Designing a nanobody against an actinomycete SCP orthologue domain

A proline in a long loop near the end of the chain marks this site on the target, a bacterial SCP orthologue domain-containing protein from Actinomycetes. The rest of the site includes a helix rich in small and nonpolar residues.

Target sequence: MRDAVRVLLGALADLAPGRSVEVRVPPYGAIQCVAGPRHTRGTPPNVIETDPRTWIDLATGRSSWADAVNSGRVRASGNRADLTPYLPLAGRTPTAGAAGEA

Starting nanobody sequence: QVQLQESGGGVVGPGGSLRLACAFSGRNSYILSVAWFRQTPGEERDFVAAINLILGDTSYGDFVEGRFTITRDNAKNTVNLQMNFLKPEDTADYYCAAVRLLSRRPLPDYWGQGTQVTVSS

Folding the sequences together gives this model.
Amino acid sequence: MRDAVRVLLGALADLAPGRSVEVRVPPYGAIQCVAGPRHTRGTPPNVIETDPRTWIDLATGRSSWADAVNSGRVRASGNRADLTPYLPLAGRTPTAGAAGEA
Amino acid sequence: QVQLQESGGGVVGPGGSLRLACAFSGRNSYILSVAWFRQTPGEERDFVAAINLILGDTSYGDFVEGRFTITRDNAKNTVNLQMNFLKPEDTADYYCAAVRLLSRRPLPDYWGQGTQVTVSS
Repeated sequence: MRDAVRVLLGALADLAPGRSVEVRVPPYGAIQCVAGPRHTRGTPPNVIETDPRTWIDLATGRSSWADAVNSGRVRASGNRADLTPYLPLAGRTPTAGAAGEA
Repeated sequence: QVQLQESGGGVVGPGGSLRLACAFSGRNSYILSVAWFRQTPGEERDFVAAINLILGDTSYGDFVEGRFTITRDNAKNTVNLQMNFLKPEDTADYYCAAVRLLSRRPLPDYWGQGTQVTVSS
């Protein structure tokens, strides 16, 4: 669980580098991501918090952002706290017939 | 970068067993999945098996027919292919391959050098 959460958070930070959004997945980690203006001092304007299982499901495409937010599994605060453009992170698992394409 | 090294190939009789290992080194924290493919001379590579390192899901090519099992050994950073009830038609070069987590390509990003499996009486 911990390693999967941290690998996927690192991948998000690499895909969308920046400091405008904070993504928290306690107890295993947090990152900043997404380009844009930094928040003003004293208040983080864009924060996303979720649990490890929900984070893994979002990042691997087993759950949608909209469903996770609507069901309360993700707490998103701020106008830019929307990861829809970046999810899923991991969408390609080898299957039968994948070997020969370039 | 990620390097893949296969081992465990060899010669066995029909009905025999072999255990292939794929050791991966470098930045393996960025690997989504590891797969085995096989190739005979003059033919395309055939999909044998795959394991998703994030979710643990596995898949197999139809010709496997329950004879092979892919597993992950996190302590050794290896993915293993247990091959049982081997037939002469399983004779091939077996390749380990890896797909990166963020790859937008439908193909493996890294390939090993291959290990030969020969099934003969």

Every structure and every effect on binding here comes from computer prediction, and none is measured. Residues are numbered sequentially along each chain, not by an antibody scheme.

At the start, the target's proline, P94, lies against the binder's A35, F47, A50 and V99. The binder's L101 and L102 sit between the target's first helix and its L89–A90 stretch. Each trial makes substitutions in the best design so far and is compared with it.

Q: What does L55Y+R104G do in trial 1?

A: The modelled interaction gets weaker. The binder's L55, in CDR2, rests against target T60 and R62, while its R104, in CDR3, grazes target P88. The variant cannot be placed reliably, so its contacts are unknown and neither substitution can be singled out.

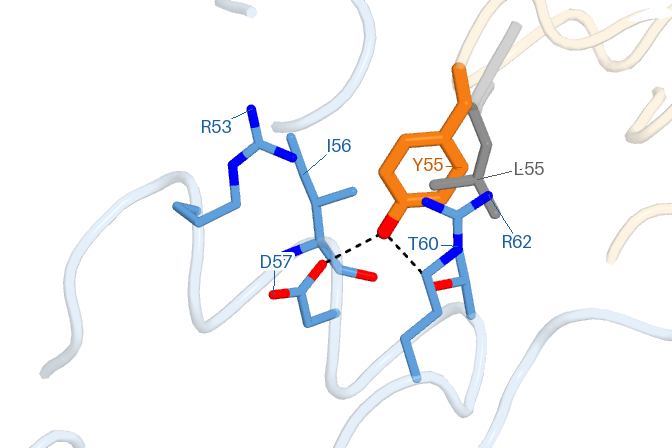
L55Y near target I56, T60 and R62, with the old side chain gray, the new one orange and target residues blue. In every panel, a dashed line is a polar contact in that particular model; only those that persist from model to model count as bonds in the text.

Q: How does L55W fare in trial 2?

A: It is expected to be a weaker binder. Again no dependable pose emerges. Tryptophan may be too bulky for the space that leucine occupies beside target T60 and R62.

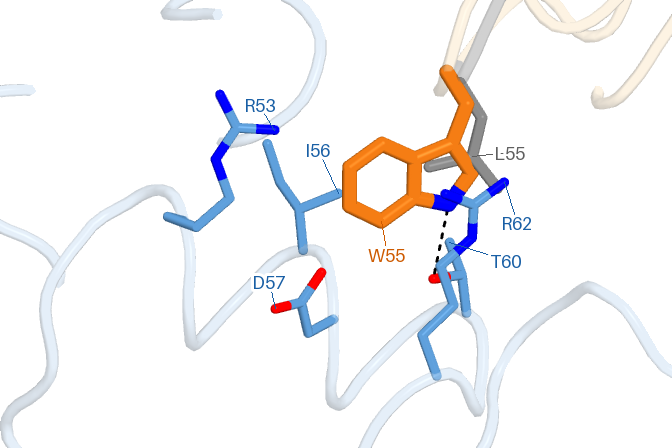
L55W near target I56, T60 and R62.

Q: What about L55D, in trial 3?

A: The modelled interaction is about the same. Aspartate trades leucine's packing for a salt bridge with target R62, while binder A35 loses touch with target P94. The charge pairing may only repay what is lost, and the starting design stays.

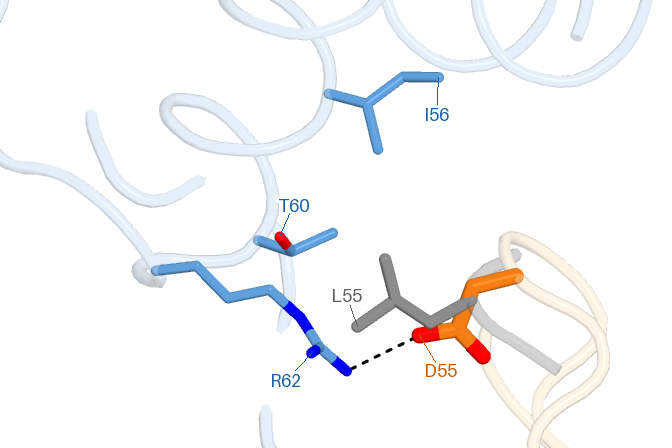
L55D with target I56, T60 and R62.

Q: What follows from V99T in trial 4?

A: The modelled interaction gets stronger, and V99T is carried forward. In CDR3, valine lies against target P94, whereas the similarly shaped but more polar threonine only brushes P94 and R92. Binder S59 gains a hydrogen bond to the P94 backbone as binder A35 loses contact. The benefit may come from this resettling around the proline.

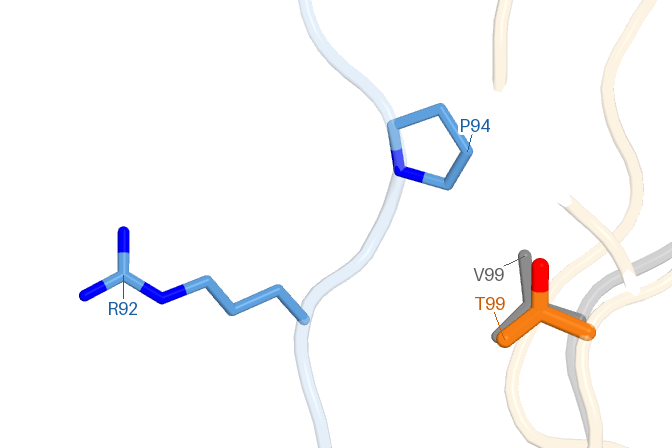
V99T with target R92 and P94.

Q: What does L107F bring in trial 5?

A: A stronger binder is expected, so L107F is kept. This CDR3 leucine now hardly reaches target A99, but the larger phenylalanine sits against it, plausibly supporting the target's tail. Elsewhere, binder S33 replaces N52 as the hydrogen-bond partner of target T93, binder I54 meets target V7, and binder T99 settles onto target P94.

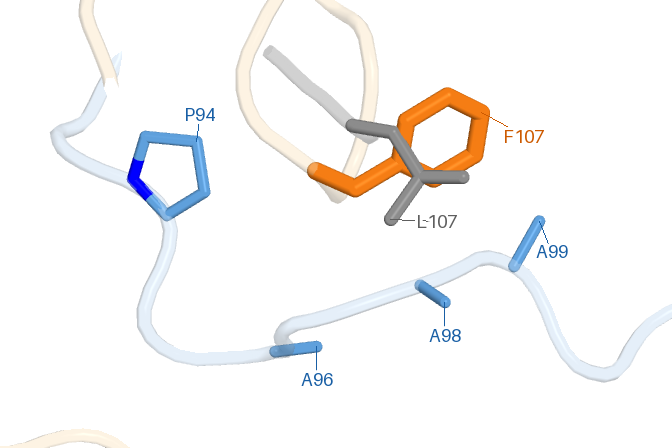
L107F with target P94, A96, A98 and A99.

Q: How does Y30F+T99F turn out in trial 6?

A: The modelled interaction gets much weaker. In CDR1, the binder's ring moves from target V7, G10 and A11 to G10, A11 and D14, while binder F99 keeps contact with target P94. The pose shifts, breaking the bond from binder S33 to target T93. Crowding at the proline is a possible cause, but this trial cannot separate the substitutions.

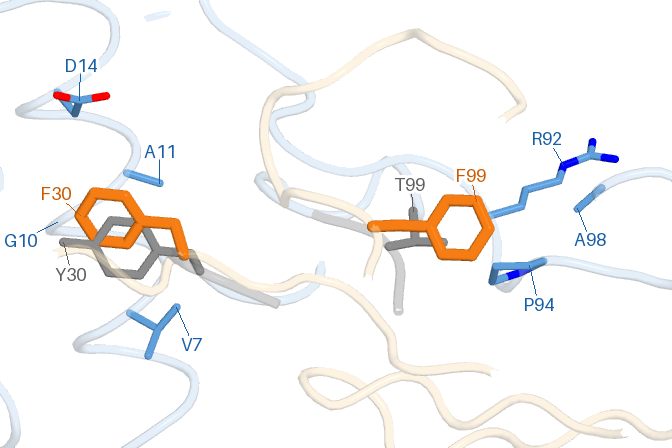
Y30F+T99F with target V7, G10, A11, D14 and P94.

Q: What does Y30W do in trial 7?

A: The modelled interaction is essentially unchanged, and the substitution is not kept. Tryptophan covers target V7, G10 and A11 as tyrosine does, and adds a hydrogen bond to target D14. An exposed bond like this may gain little over bonding with water.

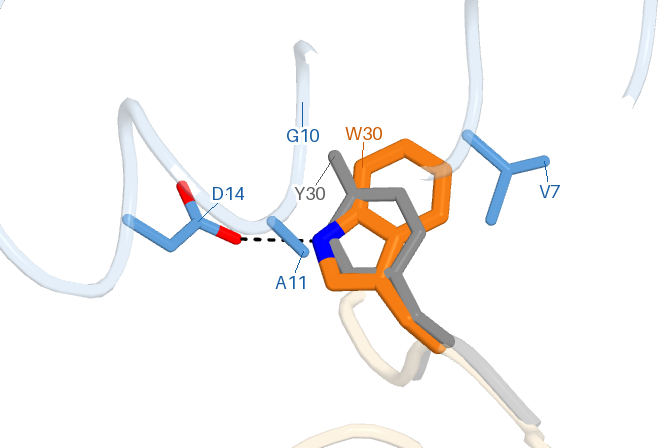
Y30W with target V7, G10, A11 and D14.

Q: What comes of S33V+F107G in trial 8?

A: The variant is expected to be a much weaker binder. Valine in CDR1 cannot make serine's hydrogen bond to target T93 and lies against target P94 instead. Glycine gives up the ring's contact with target A99. The pose shifts, and binder L101 loses its backbone bond to target G91. Either substitution could be responsible.

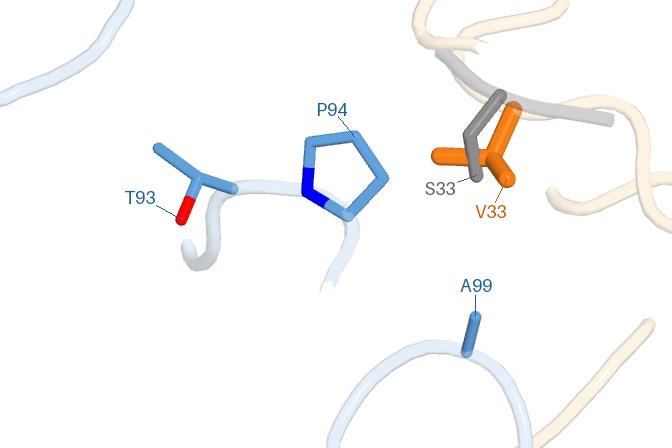
S33V with target T93, P94 and A99.

Q: And S33T, in trial 9?

A: The modelled interaction gets much weaker. Threonine still touches target T93 but no longer hydrogen-bonds to it, and binder L32 slips from target R92 to A90. The added methyl group probably keeps the hydroxyl from taking serine's position.

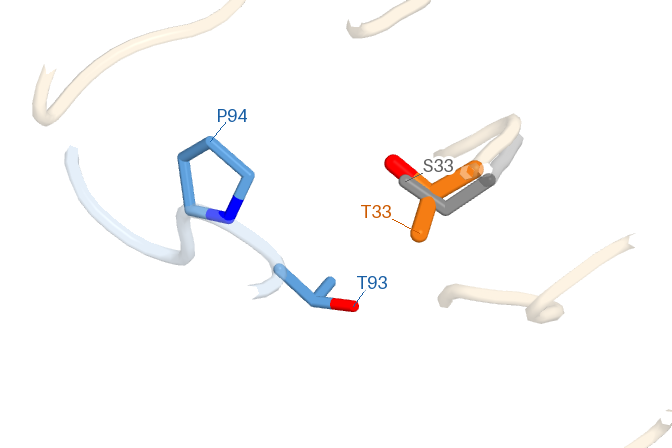
S33T with target T93 and P94.

Q: What is the result of L55V+R104L in trial 10?

A: A much weaker binder is expected. In the best design so far, L55 touches target T60, and R104 hydrogen-bonds to the backbone of target P88 and L89. Leucine's side chain cannot make those bonds, and valine shortens the reach at position 55. With no trustworthy pose for the variant, both explanations remain tentative.

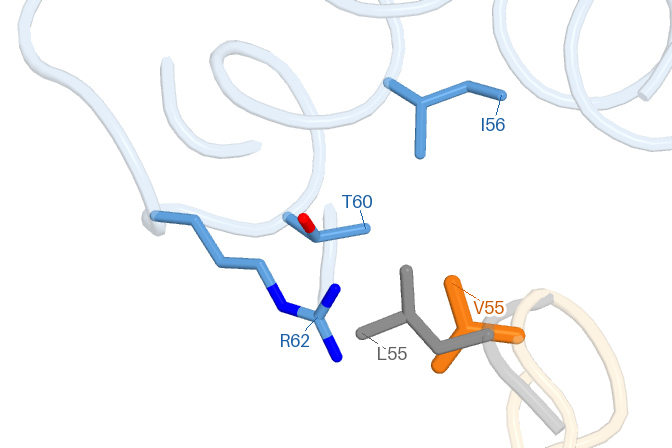
L55V near target I56, T60 and R62.

Q: What happens with Y30W+L101V in trial 11?

A: The modelled interaction gets much stronger, and both substitutions are carried forward. Binder W30 keeps tyrosine's helix contacts and hydrogen-bonds to target D14 and the G10 backbone. In CDR3, V101 retains leucine's contacts with target L8, L89 and A90 and the backbone bond to G91, and adds A11. Binder I54 also reaches target A4.

Since Y30W alone makes little difference, L101V appears to be the key, by itself or together with the tryptophan. The shorter valine may let the binder sit closer to the helix.

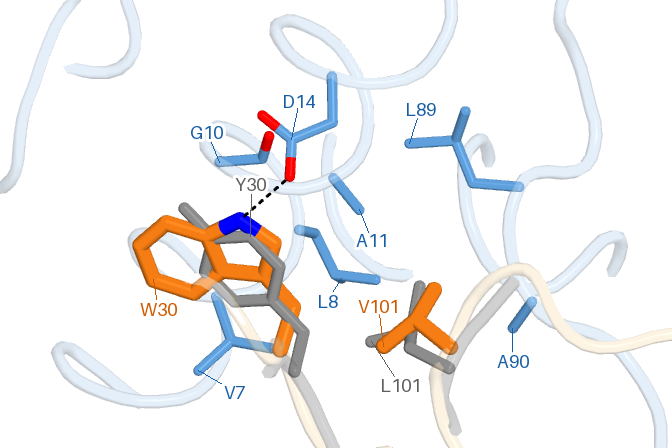
Y30W+L101V with target V7, L8, G10, A11, D14, L89 and A90.

Q: How does I54D fare in trial 12?

A: It is expected to be a much weaker binder. The CDR2 isoleucine covers target A4, V7 and L8, a nonpolar patch where burying a charge would be costly. That is the likely reason, although the variant's placement is uncertain.

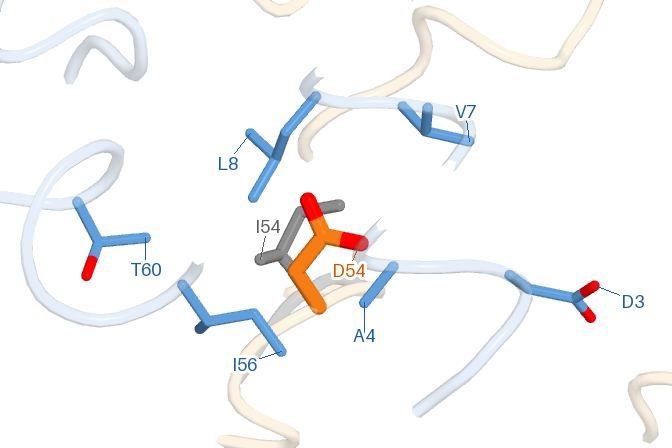
I54D laid onto the earlier design's pose, near target A4, V7 and L8.

Q: What does N28K+S33Y do in trial 13?

A: The modelled interaction gets much weaker. Binder N28, in CDR1, only skims target D14, and lysine finds no lasting partner. Binder Y33 keeps hydrogen bonding to target T93 and spreads over R92 and P94. However, binder V101 loses target A90, and binder P108 loses target P94.

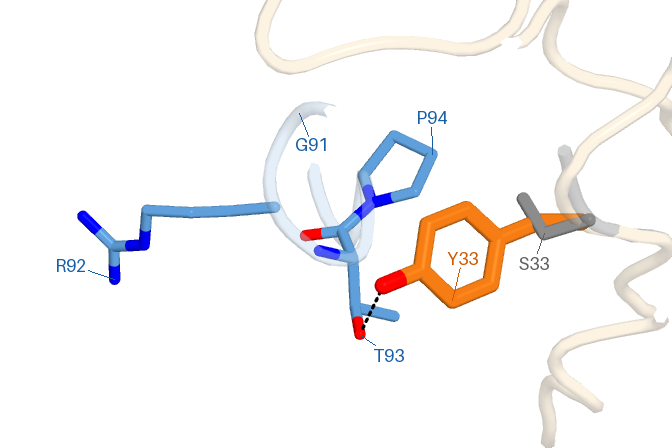
S33Y with target G91, R92, T93 and P94.

Q: And S33Y alone, in trial 14?

A: This too is expected to be a much weaker binder. The same contacts are gained and lost, so the tyrosine is enough to cause the drop. Although it touches more of the target than serine does, its bulk seems to displace the target loop from CDR3.

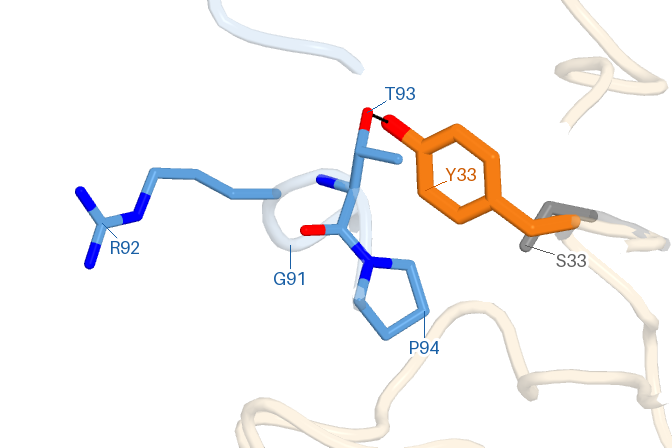
S33Y on its own, with target G91, R92, T93 and P94.

Q: What follows from F107E in trial 15?

A: The modelled interaction gets weaker. The ring's contact with target A99 gives way to a glutamate beside target E101, where like charges probably repel. The binder's framework residue F37 also loses target T95, A96 and G97.

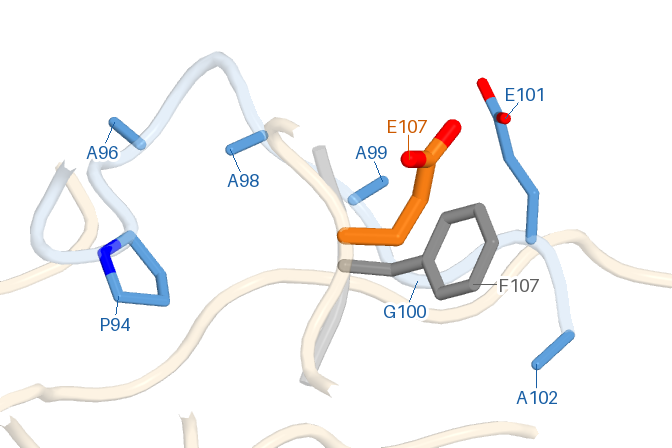
F107E with target A96, A99 and E101.

Q: What does W30F do in trial 16?

A: The modelled interaction holds about level, and W30 stays. Phenylalanine lies along target V7, G10, A11 and D14 without tryptophan's hydrogen bonds, suggesting that covering the helix matters more than bonding to it. In hindsight, T99F becomes the likelier cause in trial 6, though that was a different background.

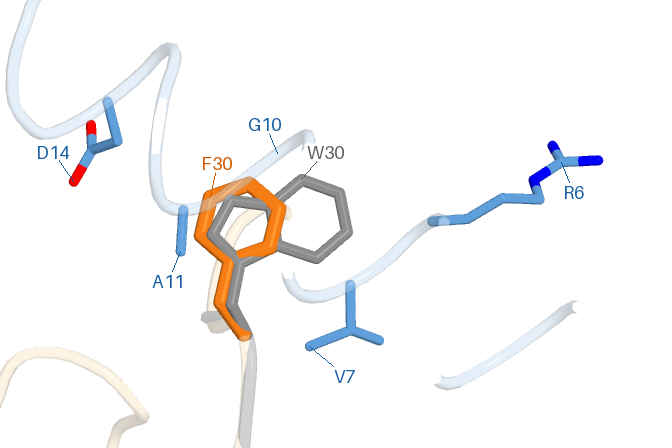
W30F with target V7, G10, A11 and D14.

Q: How does T99Q+V101L turn out in trial 17?

A: A much weaker binder is expected. Glutamine only grazes target P94, which threonine rests against. Leucine keeps target L8, A11 and A90 but loses L89 and the backbone bond to G91, and the pose shifts. This fits a preference for compact side chains at both positions, without showing which matters more.

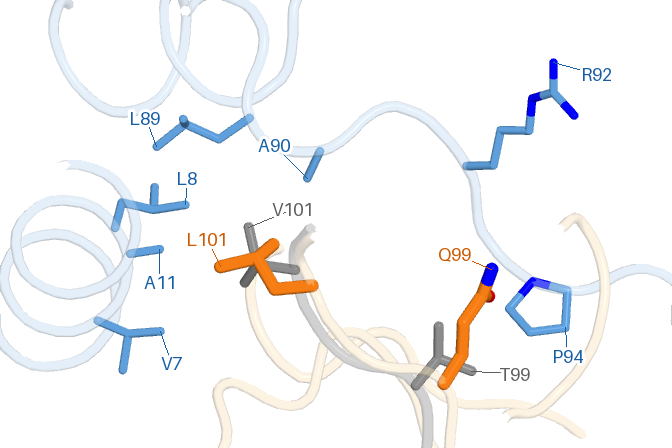
T99Q+V101L with target L8, A11, L89, A90 and P94.

Q: What comes of I54A in trial 18?

A: The modelled interaction gets much weaker. Alanine makes only glancing contact with target A4 and L8 and no longer reaches V7. Since no charge is introduced, the result suggests that this patch needs to be filled by a sizeable nonpolar side chain.

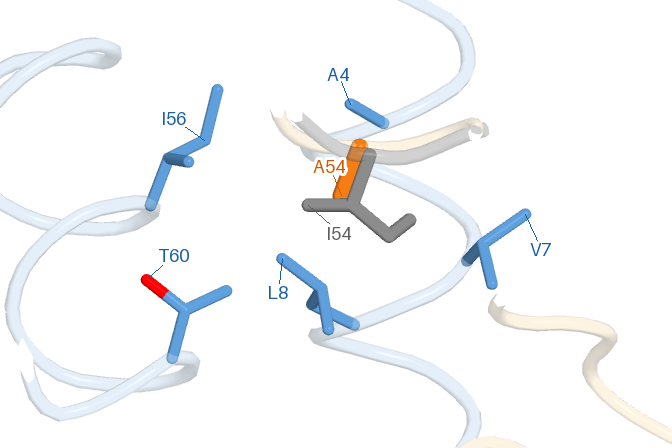
I54A with target A4, V7, L8, I56 and T60.

Q: What does I54N+P106E do in trial 19?

A: The variant is expected to be a much weaker binder, and its pose is unresolved. Asparagine replaces the isoleucine over target A4, V7 and L8 with a polar group, which fits the other losses at this position. Replacing the CDR3 proline, which lightly touches target P94 and A96, could also contribute by loosening the binder's loop.

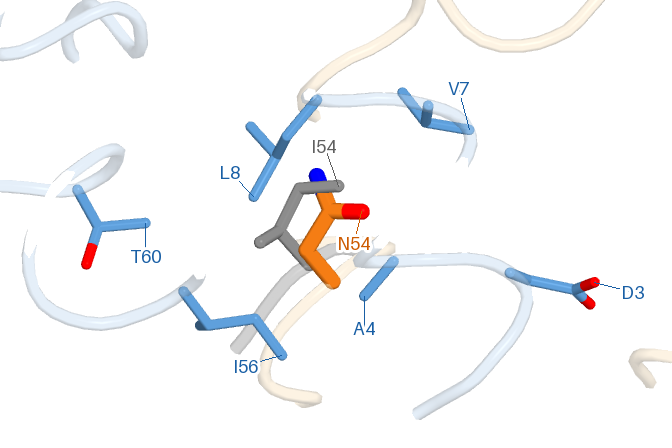
I54N laid onto the earlier design's pose, near target A4, V7 and L8.

The best design overall is that of trial 11, carrying Y30W+V99T+L101V+L107F. It has a confidently predicted interface and is expected to be a much stronger binder than the starting nanobody.

Final sequence: QVQLQESGGGVVGPGGSLRLACAFSGRNSWILSVAWFRQTPGEERDFVAAINLILGDTSYGDFVEGRFTITRDNAKNTVNLQMNFLKPEDTADYYCAATRVLSRRPFPDYWGQGTQVTVSS

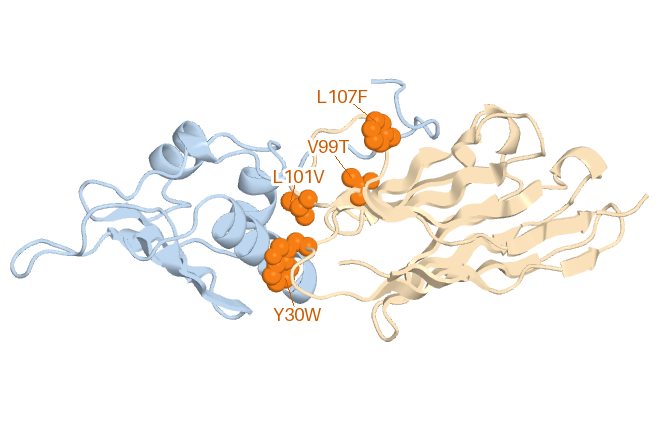
The final complex, with the target pale blue, the binder pale orange and side chains that differ from the start as orange spheres.

Along the target's first helix, the predictions favor close nonpolar cover. That means isoleucine at binder position 54 over target A4, V7 and L8, an aromatic ring at 30 over target V7, G10 and A11, and a compact valine at 101 between target L8, A11 and L89, with its backbone bonded to G91.

Along the target's loop, they favor serine at binder position 33 for target T93, threonine at 99 beside target P94, and phenylalanine at 107 against target A99. Leucine or aspartate suits binder position 55 beside target R62. The binder's R104 bonds to the backbone of target P88 and L89, though it is never changed alone.

The predictions disfavor a tiny or polar side chain at binder position 54, larger replacements for serine at 33, a bulky ring at 55, and a negative charge at 107 near target E101. Long side chains at 99 are also suspect, though tested only in pairs. Overall, a snug fit counts for more in these models than added hydrogen bonds or charges.